The target is a bacterial type II toxin-antitoxin system HicA family toxin.

Target sequence: MTRKAKLYAKARVNPRGLRFAEFVALVKAFGFAFDHQTGSHRIHKHATIGRIVNVQPASDGKAKAVQVRAFLAIIERYGLSLEDEG

Starting binder sequence: SIEEVLKKTKGMSATEKAEFYAKFMLQSKILEPLEKLSVEDKAEYFVDNVEAKYPQSKKEREEILEGLKKKLQ

Predicted complex (target, then binder):
Amino acid sequence: MTRKAKLYAKARVNPRGLRFAEFVALVKAFGFAFDHQTGSHRIHKHATIGRIVNVQPASDGKAKAVQVRAFLAIIERYGLSLEDEG
Amino acid sequence: SIEEVLKKTKGMSATEKAEFYAKFMLQSKILEPLEKLSVEDKAEYFVDNVEAKYPQSKKEREEILEGLKKKLQ
């Protein structure tokens, strides 16, 4: 199981347990690219499906669970796959 | 479209924006992937889509989200 596949499994089991940097890596692994930042809001966009995902650090260095859940719902709905680590 | 939402809500108060956003969310497909998620998760994502084009202050965002949650209950 690749590192990115382990991060995906971690996010599905425990969205609250994902660190900020881990969530950023996972979002990019599913084909989202950084678009712009406003304050702590880092907007990522997927060119093919036209959806965005907001990524912010929580005060404890974790990702925000609400954003992780939205991301998981989007990738499941559109059938997105992890990019191999090649 | 989000651009139409932004144009039509320009100059509105946070309360007025929350009412407009609530109506647009009910008519829009933007939240369809999040169908099974809570009202709070849906409201956050919708506002993220608006802010992807026109950032709002942290205070205004919080007021809009509070109004949306009350309206969508």

All structures and binding changes described here are computed predictions, not measurements.

## Candidate 1

P33F + Y45L + R61L replaces binder Pro33, a loop residue lying against target Arg51, Ile74, Arg77 and Tyr78, and two helical residues. Of these, Tyr45 contacts target Ile52 and Ile74 and hydrogen-bonds to the Ile52 backbone, while Arg61 rests on target His41. In silico, the combination should sharply lower affinity. No reliable binding geometry emerges. Phenylalanine may crowd the proline site, and leucine lacks the tyrosine hydroxyl, but these effects cannot be separated.

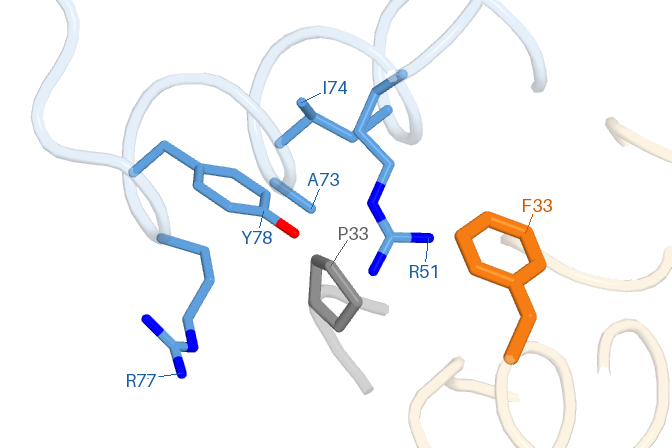
P33F overlaid on the parent pose near target Arg51, Ile74, Arg77 and Tyr78, with the old side chain gray, the new one orange and target residues blue. These views use one predicted model apiece and draw its polar contacts as dashes; some don't hold up in repeat predictions, and the text doesn't count them.

## Candidate 2

D41W + E51H alters binder helix 3, where Asp41 contacts target Val66 and forms a salt bridge with Arg69, and Glu51 grazes target His36 and His41. Applied to the parent sequence, the pair is predicted to strongly disfavor binding. The binder has no dependable placement, possibly because tryptophan adds bulk while removing the charge that complements Arg69.

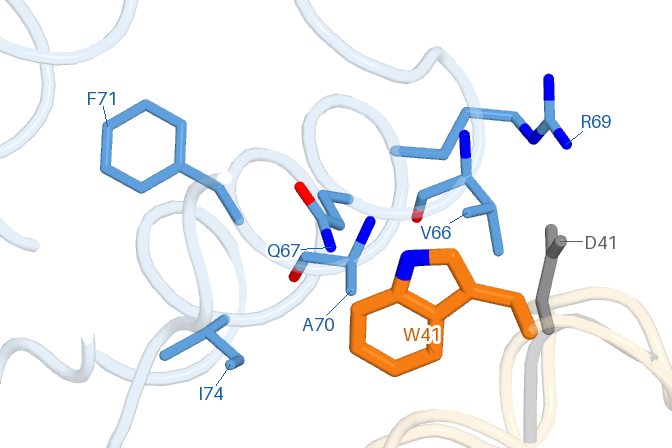
D41W overlaid on the parent pose near target Val66, Arg69 and Ala70.

## Candidate 3

L34P + A52L changes binder Leu34, a loop residue brushing target Ala70, Ala73 and Ile74, and Ala52, which contacts target Ile43 and hydrogen-bonds through its backbone to His36. In our computational screen, the pair is predicted to weaken binding greatly. The complex is unresolved. Proline may distort the loop, and leucine may be too large for position 52.

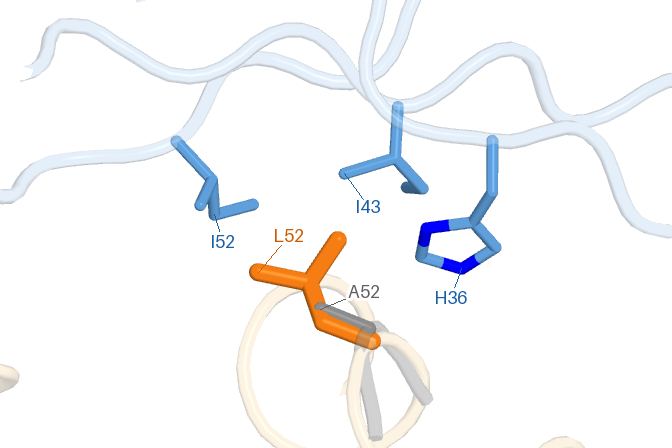
A52L overlaid on the parent pose near target His36, Ile43 and Ile52.

## Candidate 4

L34W + D41A + E44D replaces binder Leu34, at the edge of target Ala70, Ala73 and Ile74; Asp41, paired with target Arg69; and Glu44, which lies on target Val66. In silico, these substitutions should lower affinity substantially. No credible arrangement is found. Loss of the salt bridge, crowding by tryptophan and the shorter reach of aspartate could each contribute.

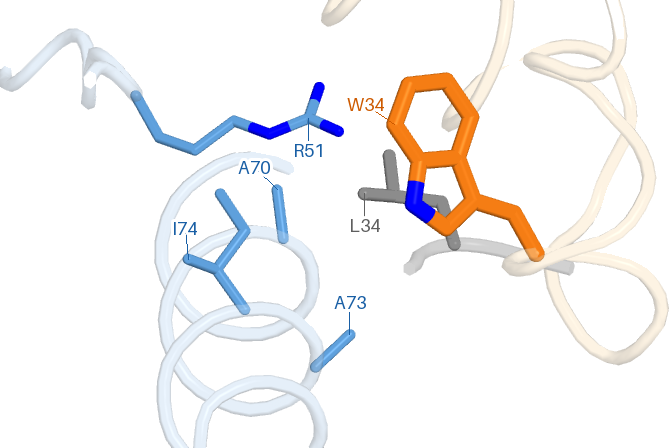
L34W overlaid on the parent pose near target Ala70, Ala73 and Ile74.

## Candidate 5

I2E + T15S + E32A changes two helical binder residues without steady target contacts, along with loop residue Glu32, which forms a salt bridge with target Arg77. Applied to the parent sequence, the set is predicted to be roughly binding-neutral and is not retained. Ala32 only grazes Arg77, while binder Leu37 gains contact with target Ala73. The salt bridge therefore appears dispensable in this setting.

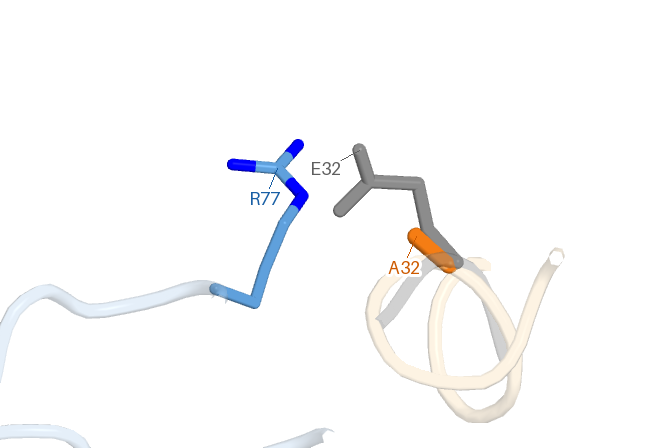
E32A beside target Arg77.

## Candidate 6

K29H + E32K + R61N replaces binder Lys29, whose backbone hydrogen-bonds to target Arg51; Glu32, the partner of target Arg77; and Arg61, on target His41. In our computational screen, the combination is predicted to weaken binding. His29 and Asn61 make no lasting contact, and Lys32 scarcely reaches Arg77. Binder Asp48 gains a salt bridge with target Lys64, but helix 3 loses packing against target Ile52, Asn54 and Ile74. A positive charge near Arg77 may add to the cost.

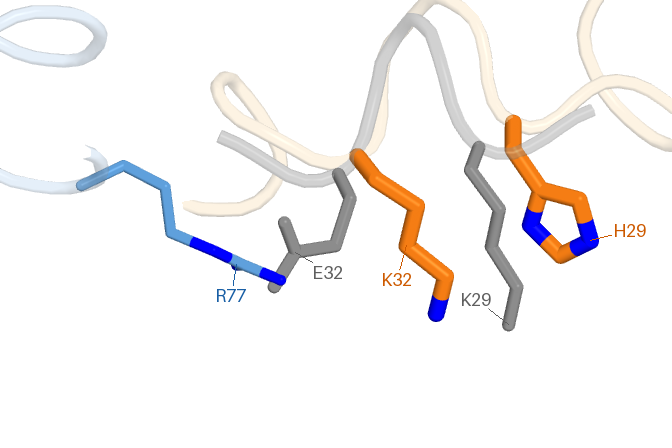
E32K and K29H, shown with target Arg77.

## Candidate 7

E32D + A52L alters binder Glu32, paired with target Arg77, and Ala52, which meets target His36 and Ile43. In silico, the pair should lower affinity. Asp32 falls short of a salt bridge, and Leu52 contacts target His41 and Ile43 without the His36 hydrogen bond. Despite new salt bridges elsewhere, binder Ile30 loses its hydrogen bond to target Arg51, and Pro33 leaves Arg51 and Ile74. Since candidate 5 tolerates losing the Arg77 bridge, displacement by leucine is a plausible cause.

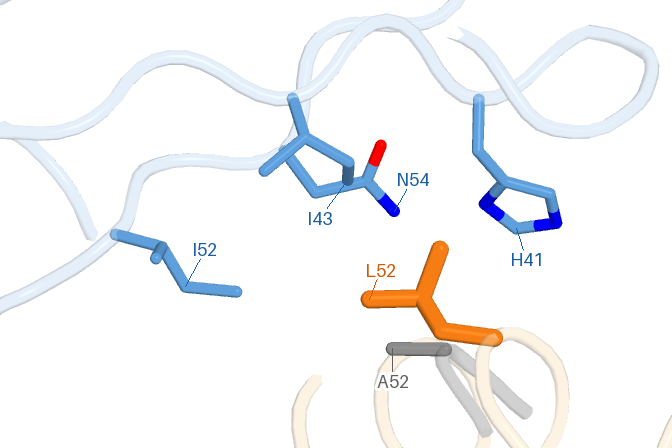
A52L near target His41, Ile43 and Asn54, with the parent binder overlaid on the new pose.

## Candidate 8

Y45F + P55A changes binder Tyr45, which engages target Ile52 and Ile74, and loop residue Pro55, which rests on target Thr38. Applied to the parent sequence, the pair is predicted to disfavor binding. Phe45 contacts target Ala70 instead and cannot hydrogen-bond to Ile52, while Ala55 has no steady contact. Neighboring helix 3 contacts rearrange, suggesting that the hydroxyl, the proline or both help position this segment.

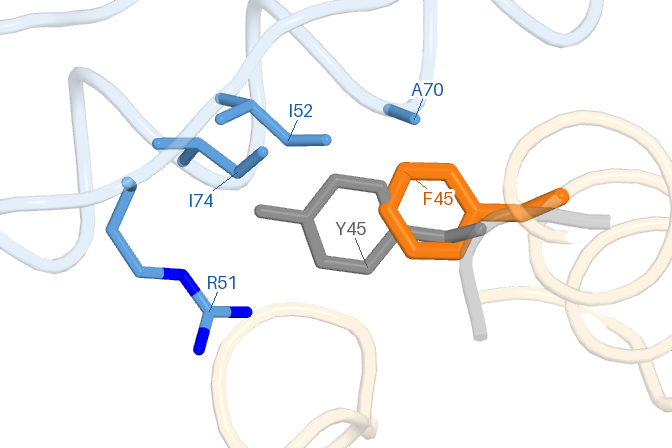
Y45F near target Ile52, Ala70 and Ile74.

## Candidate 9

L34H + D41Q replaces binder Leu34, lightly touching target Ala70, Ala73 and Ile74, and Asp41, which meets target Val66 and Arg69. In our computational screen, the pair is predicted to weaken binding severely. The binder's position is uncertain. Histidine may be too polar for this nonpolar patch, and neutral glutamine cannot form a salt bridge.

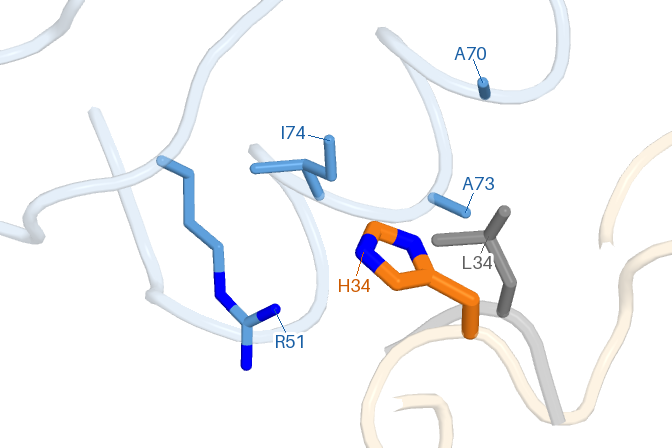
L34H overlaid on the parent pose near target Ala70, Ala73 and Ile74.

## Candidate 10

S1G + V39I + V47A changes the binder's first residue and two valines in helix 3, none in steady contact with the target. In silico, the set should raise affinity, and it becomes the parent sequence. The new residues also stay off the interface, but binder Glu51 gains a hydrogen bond to target Thr38. Altered packing within the binder may reposition helix 3, although the contacts do not identify which substitution matters.

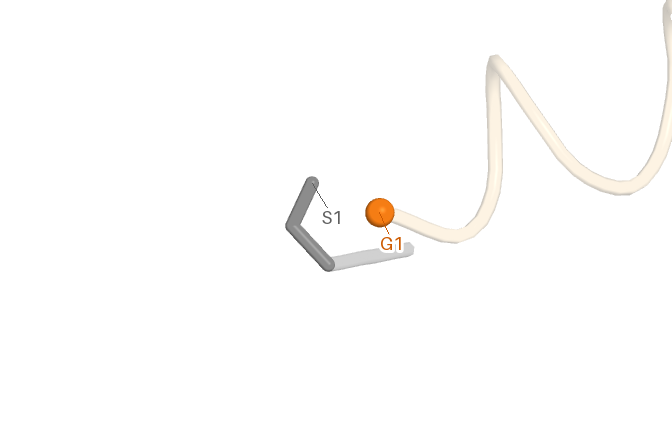
S1G, with no target residue near enough to be drawn.

## Candidate 11

E44Y + D48Q alters binder Glu44, on target Val66, and Asp48, which contacts and hydrogen-bonds to target Asn54. Applied to the new parent sequence, the pair is predicted to heavily disfavor binding. No trustworthy complex forms. Both substitutions add bulk and remove negative charge, which may suit this basic target surface poorly.

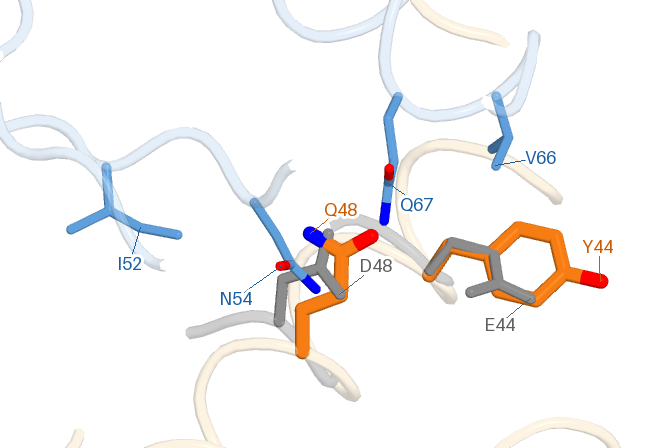
D48Q and E44Y overlaid on the parent pose near target Asn54, Val66 and Gln67.

## Candidate 12

E32P + A52F replaces binder Glu32, which lies against target Arg77 in a salt bridge, and Ala52, beside target His36 and Ile43. In our computational screen, the pair is predicted to weaken binding markedly. No well-defined orientation results. A proline directly before Pro33 may overconstrain the loop, and phenylalanine may not fit where alanine sits.

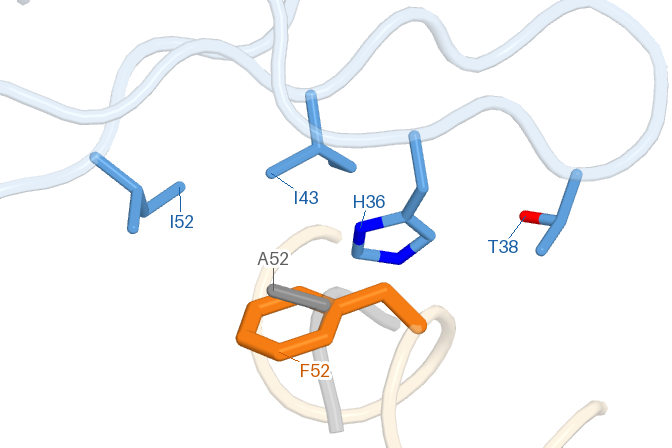
A52F overlaid on the parent pose near target His36, Thr38 and Ile43.

## Candidate 13

I30R + D41S changes binder Ile30, whose backbone hydrogen-bonds to target Arg51, and Asp41, which meets target Val66 and Arg69. In silico, the pair should lower affinity greatly. Arg30 keeps the backbone bond but brings positive charge close to Arg51, and Ser41 offers Arg69 only a hydrogen bond. Binder Lys29 and Pro33 lose their Arg51 contacts, and Tyr45 its bond to target Ile52. Repulsion and the missing salt bridge may outweigh new contacts between binder Asp48 and target Lys64 and Gln67.

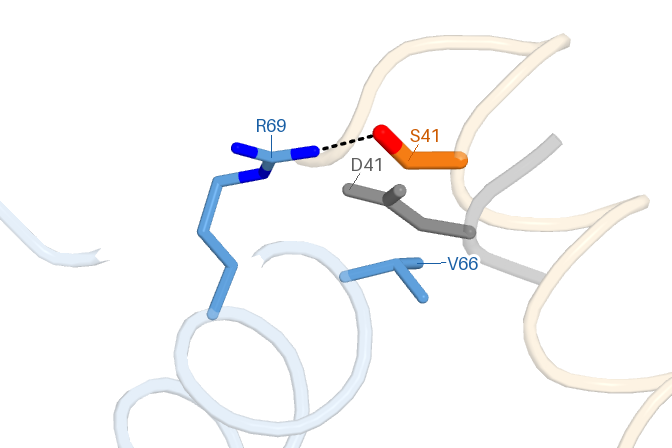
D41S beside target Val66 and Arg69.

## Candidate 14

K29F + P33E + P55E replaces binder Lys29, backbone-bonded to target Arg51; Pro33, against target Arg51, Ile74 and Arg77; and Pro55, on target Thr38. Applied to the parent sequence, the set is predicted to strongly disfavor binding. The model cannot place the binder reliably. Removing both prolines may loosen the loops, and Glu33 would put charge against nonpolar Ile74.

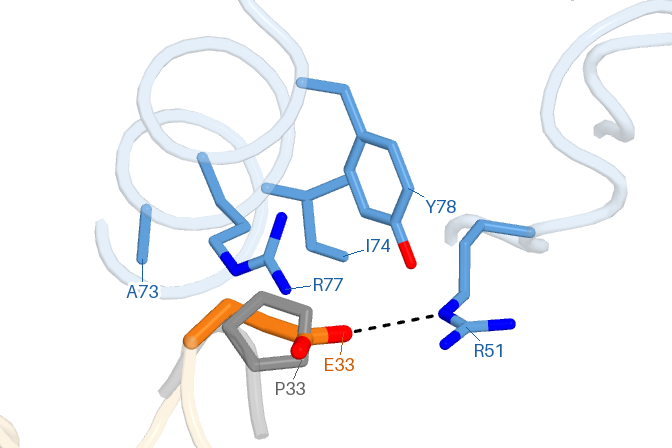
P33E overlaid on the parent pose near target Arg51, Ile74 and Arg77.

## Candidate 15

I2V + K29R changes binder Ile2, which has no steady target contact, and Lys29, backbone-bonded to target Arg51. In our computational screen, the pair is predicted to strengthen binding, and it becomes the parent sequence. Val2 remains off the interface, and Arg29 preserves the backbone bond. However, Arg29 lies near the like-charged Arg51, and binder Glu32 loses its salt bridge to target Arg77, so the contacts do not explain the gain.

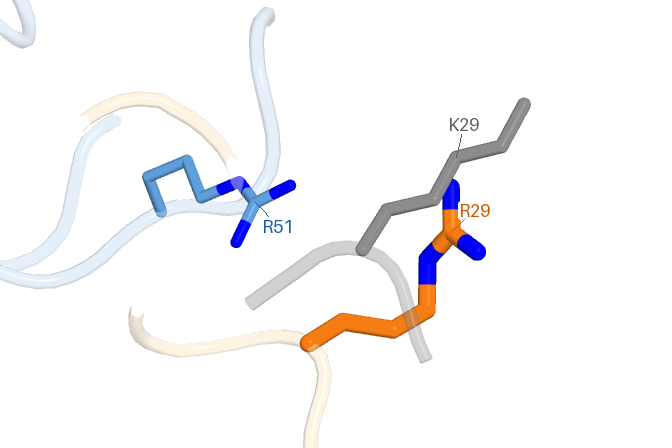
K29R beside target Arg51.

## Candidate 16

D41Q + E51K + A52M alters binder Asp41, which meets target Val66 and Arg69, and Glu51 and Ala52, both now against target His41. In silico, the combination should sharply lower affinity and is not retained. The binding geometry is again indeterminate. Likely contributors are the lost salt bridge, the charge reversal at position 51 and the added bulk at 52.

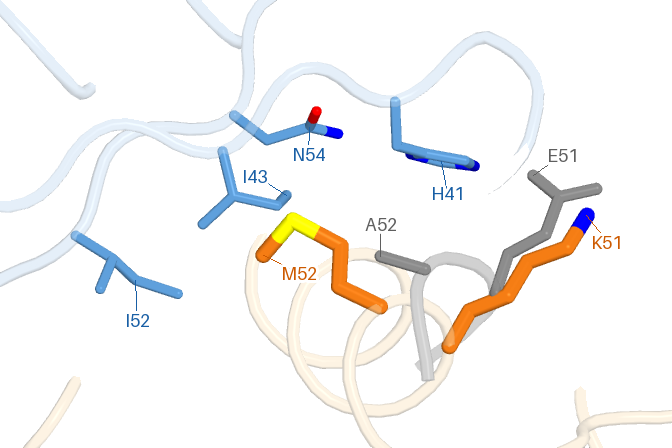
A52M and E51K overlaid on the parent pose near target His41, Ile43 and Asn54.

## Final design and target preferences

Candidate 15 is the best design, carrying S1G + I2V + K29R + V39I + V47A. Its modelled interface is well defined, and it is predicted to bind far better than the starting binder.

Final sequence: GVEEVLKKTKGMSATEKAEFYAKFMLQSRILEPLEKLSIEDKAEYFADNVEAKYPQSKKEREEILEGLKKKLQ

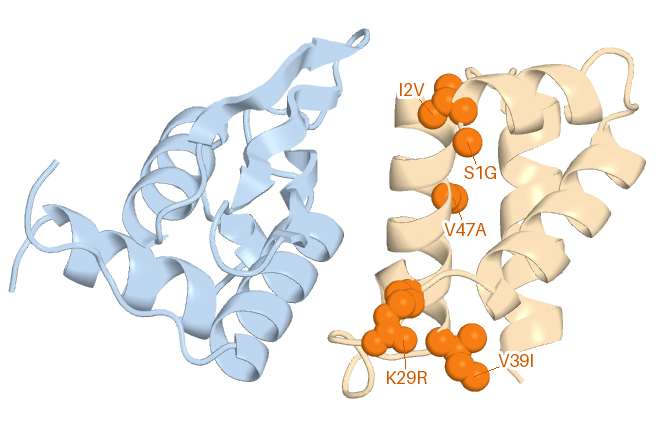
The final complex, with the target pale blue, the binder pale orange and side chains that differ from the start as orange spheres.

The predictions favor a binder that combines compact nonpolar packing with acidic side chains facing the target's basic residues. In the binder loop, Pro33 fits against target Arg51, Ile74, Arg77 and Tyr78, while Leu34 and Leu37 cover the area around target Ala70. Position 29 bonds to Arg51 through its backbone and accepts lysine or arginine. In the final model, binder Glu32 pairs with Arg51 and Glu35 with Arg77, although position 32 also tolerates alanine in the starting background.

On helix 3, the predictions favor Asp41 opposite target Arg69, Glu44 on Val66, Tyr45 against Gln67 and Ala70, and Asp48 beside Lys64 and Gln67. Binder Glu51 and a small Ala52 sit against target His41.

Changes to avoid include neutralizing Asp41, enlarging Ala52, and replacing Pro33, Leu34 or Tyr45. Every candidate with such a change is predicted to bind more weakly, though none tests it alone. The predicted gains come instead from modest substitutions, mostly away from the interface, that leave these side chains intact.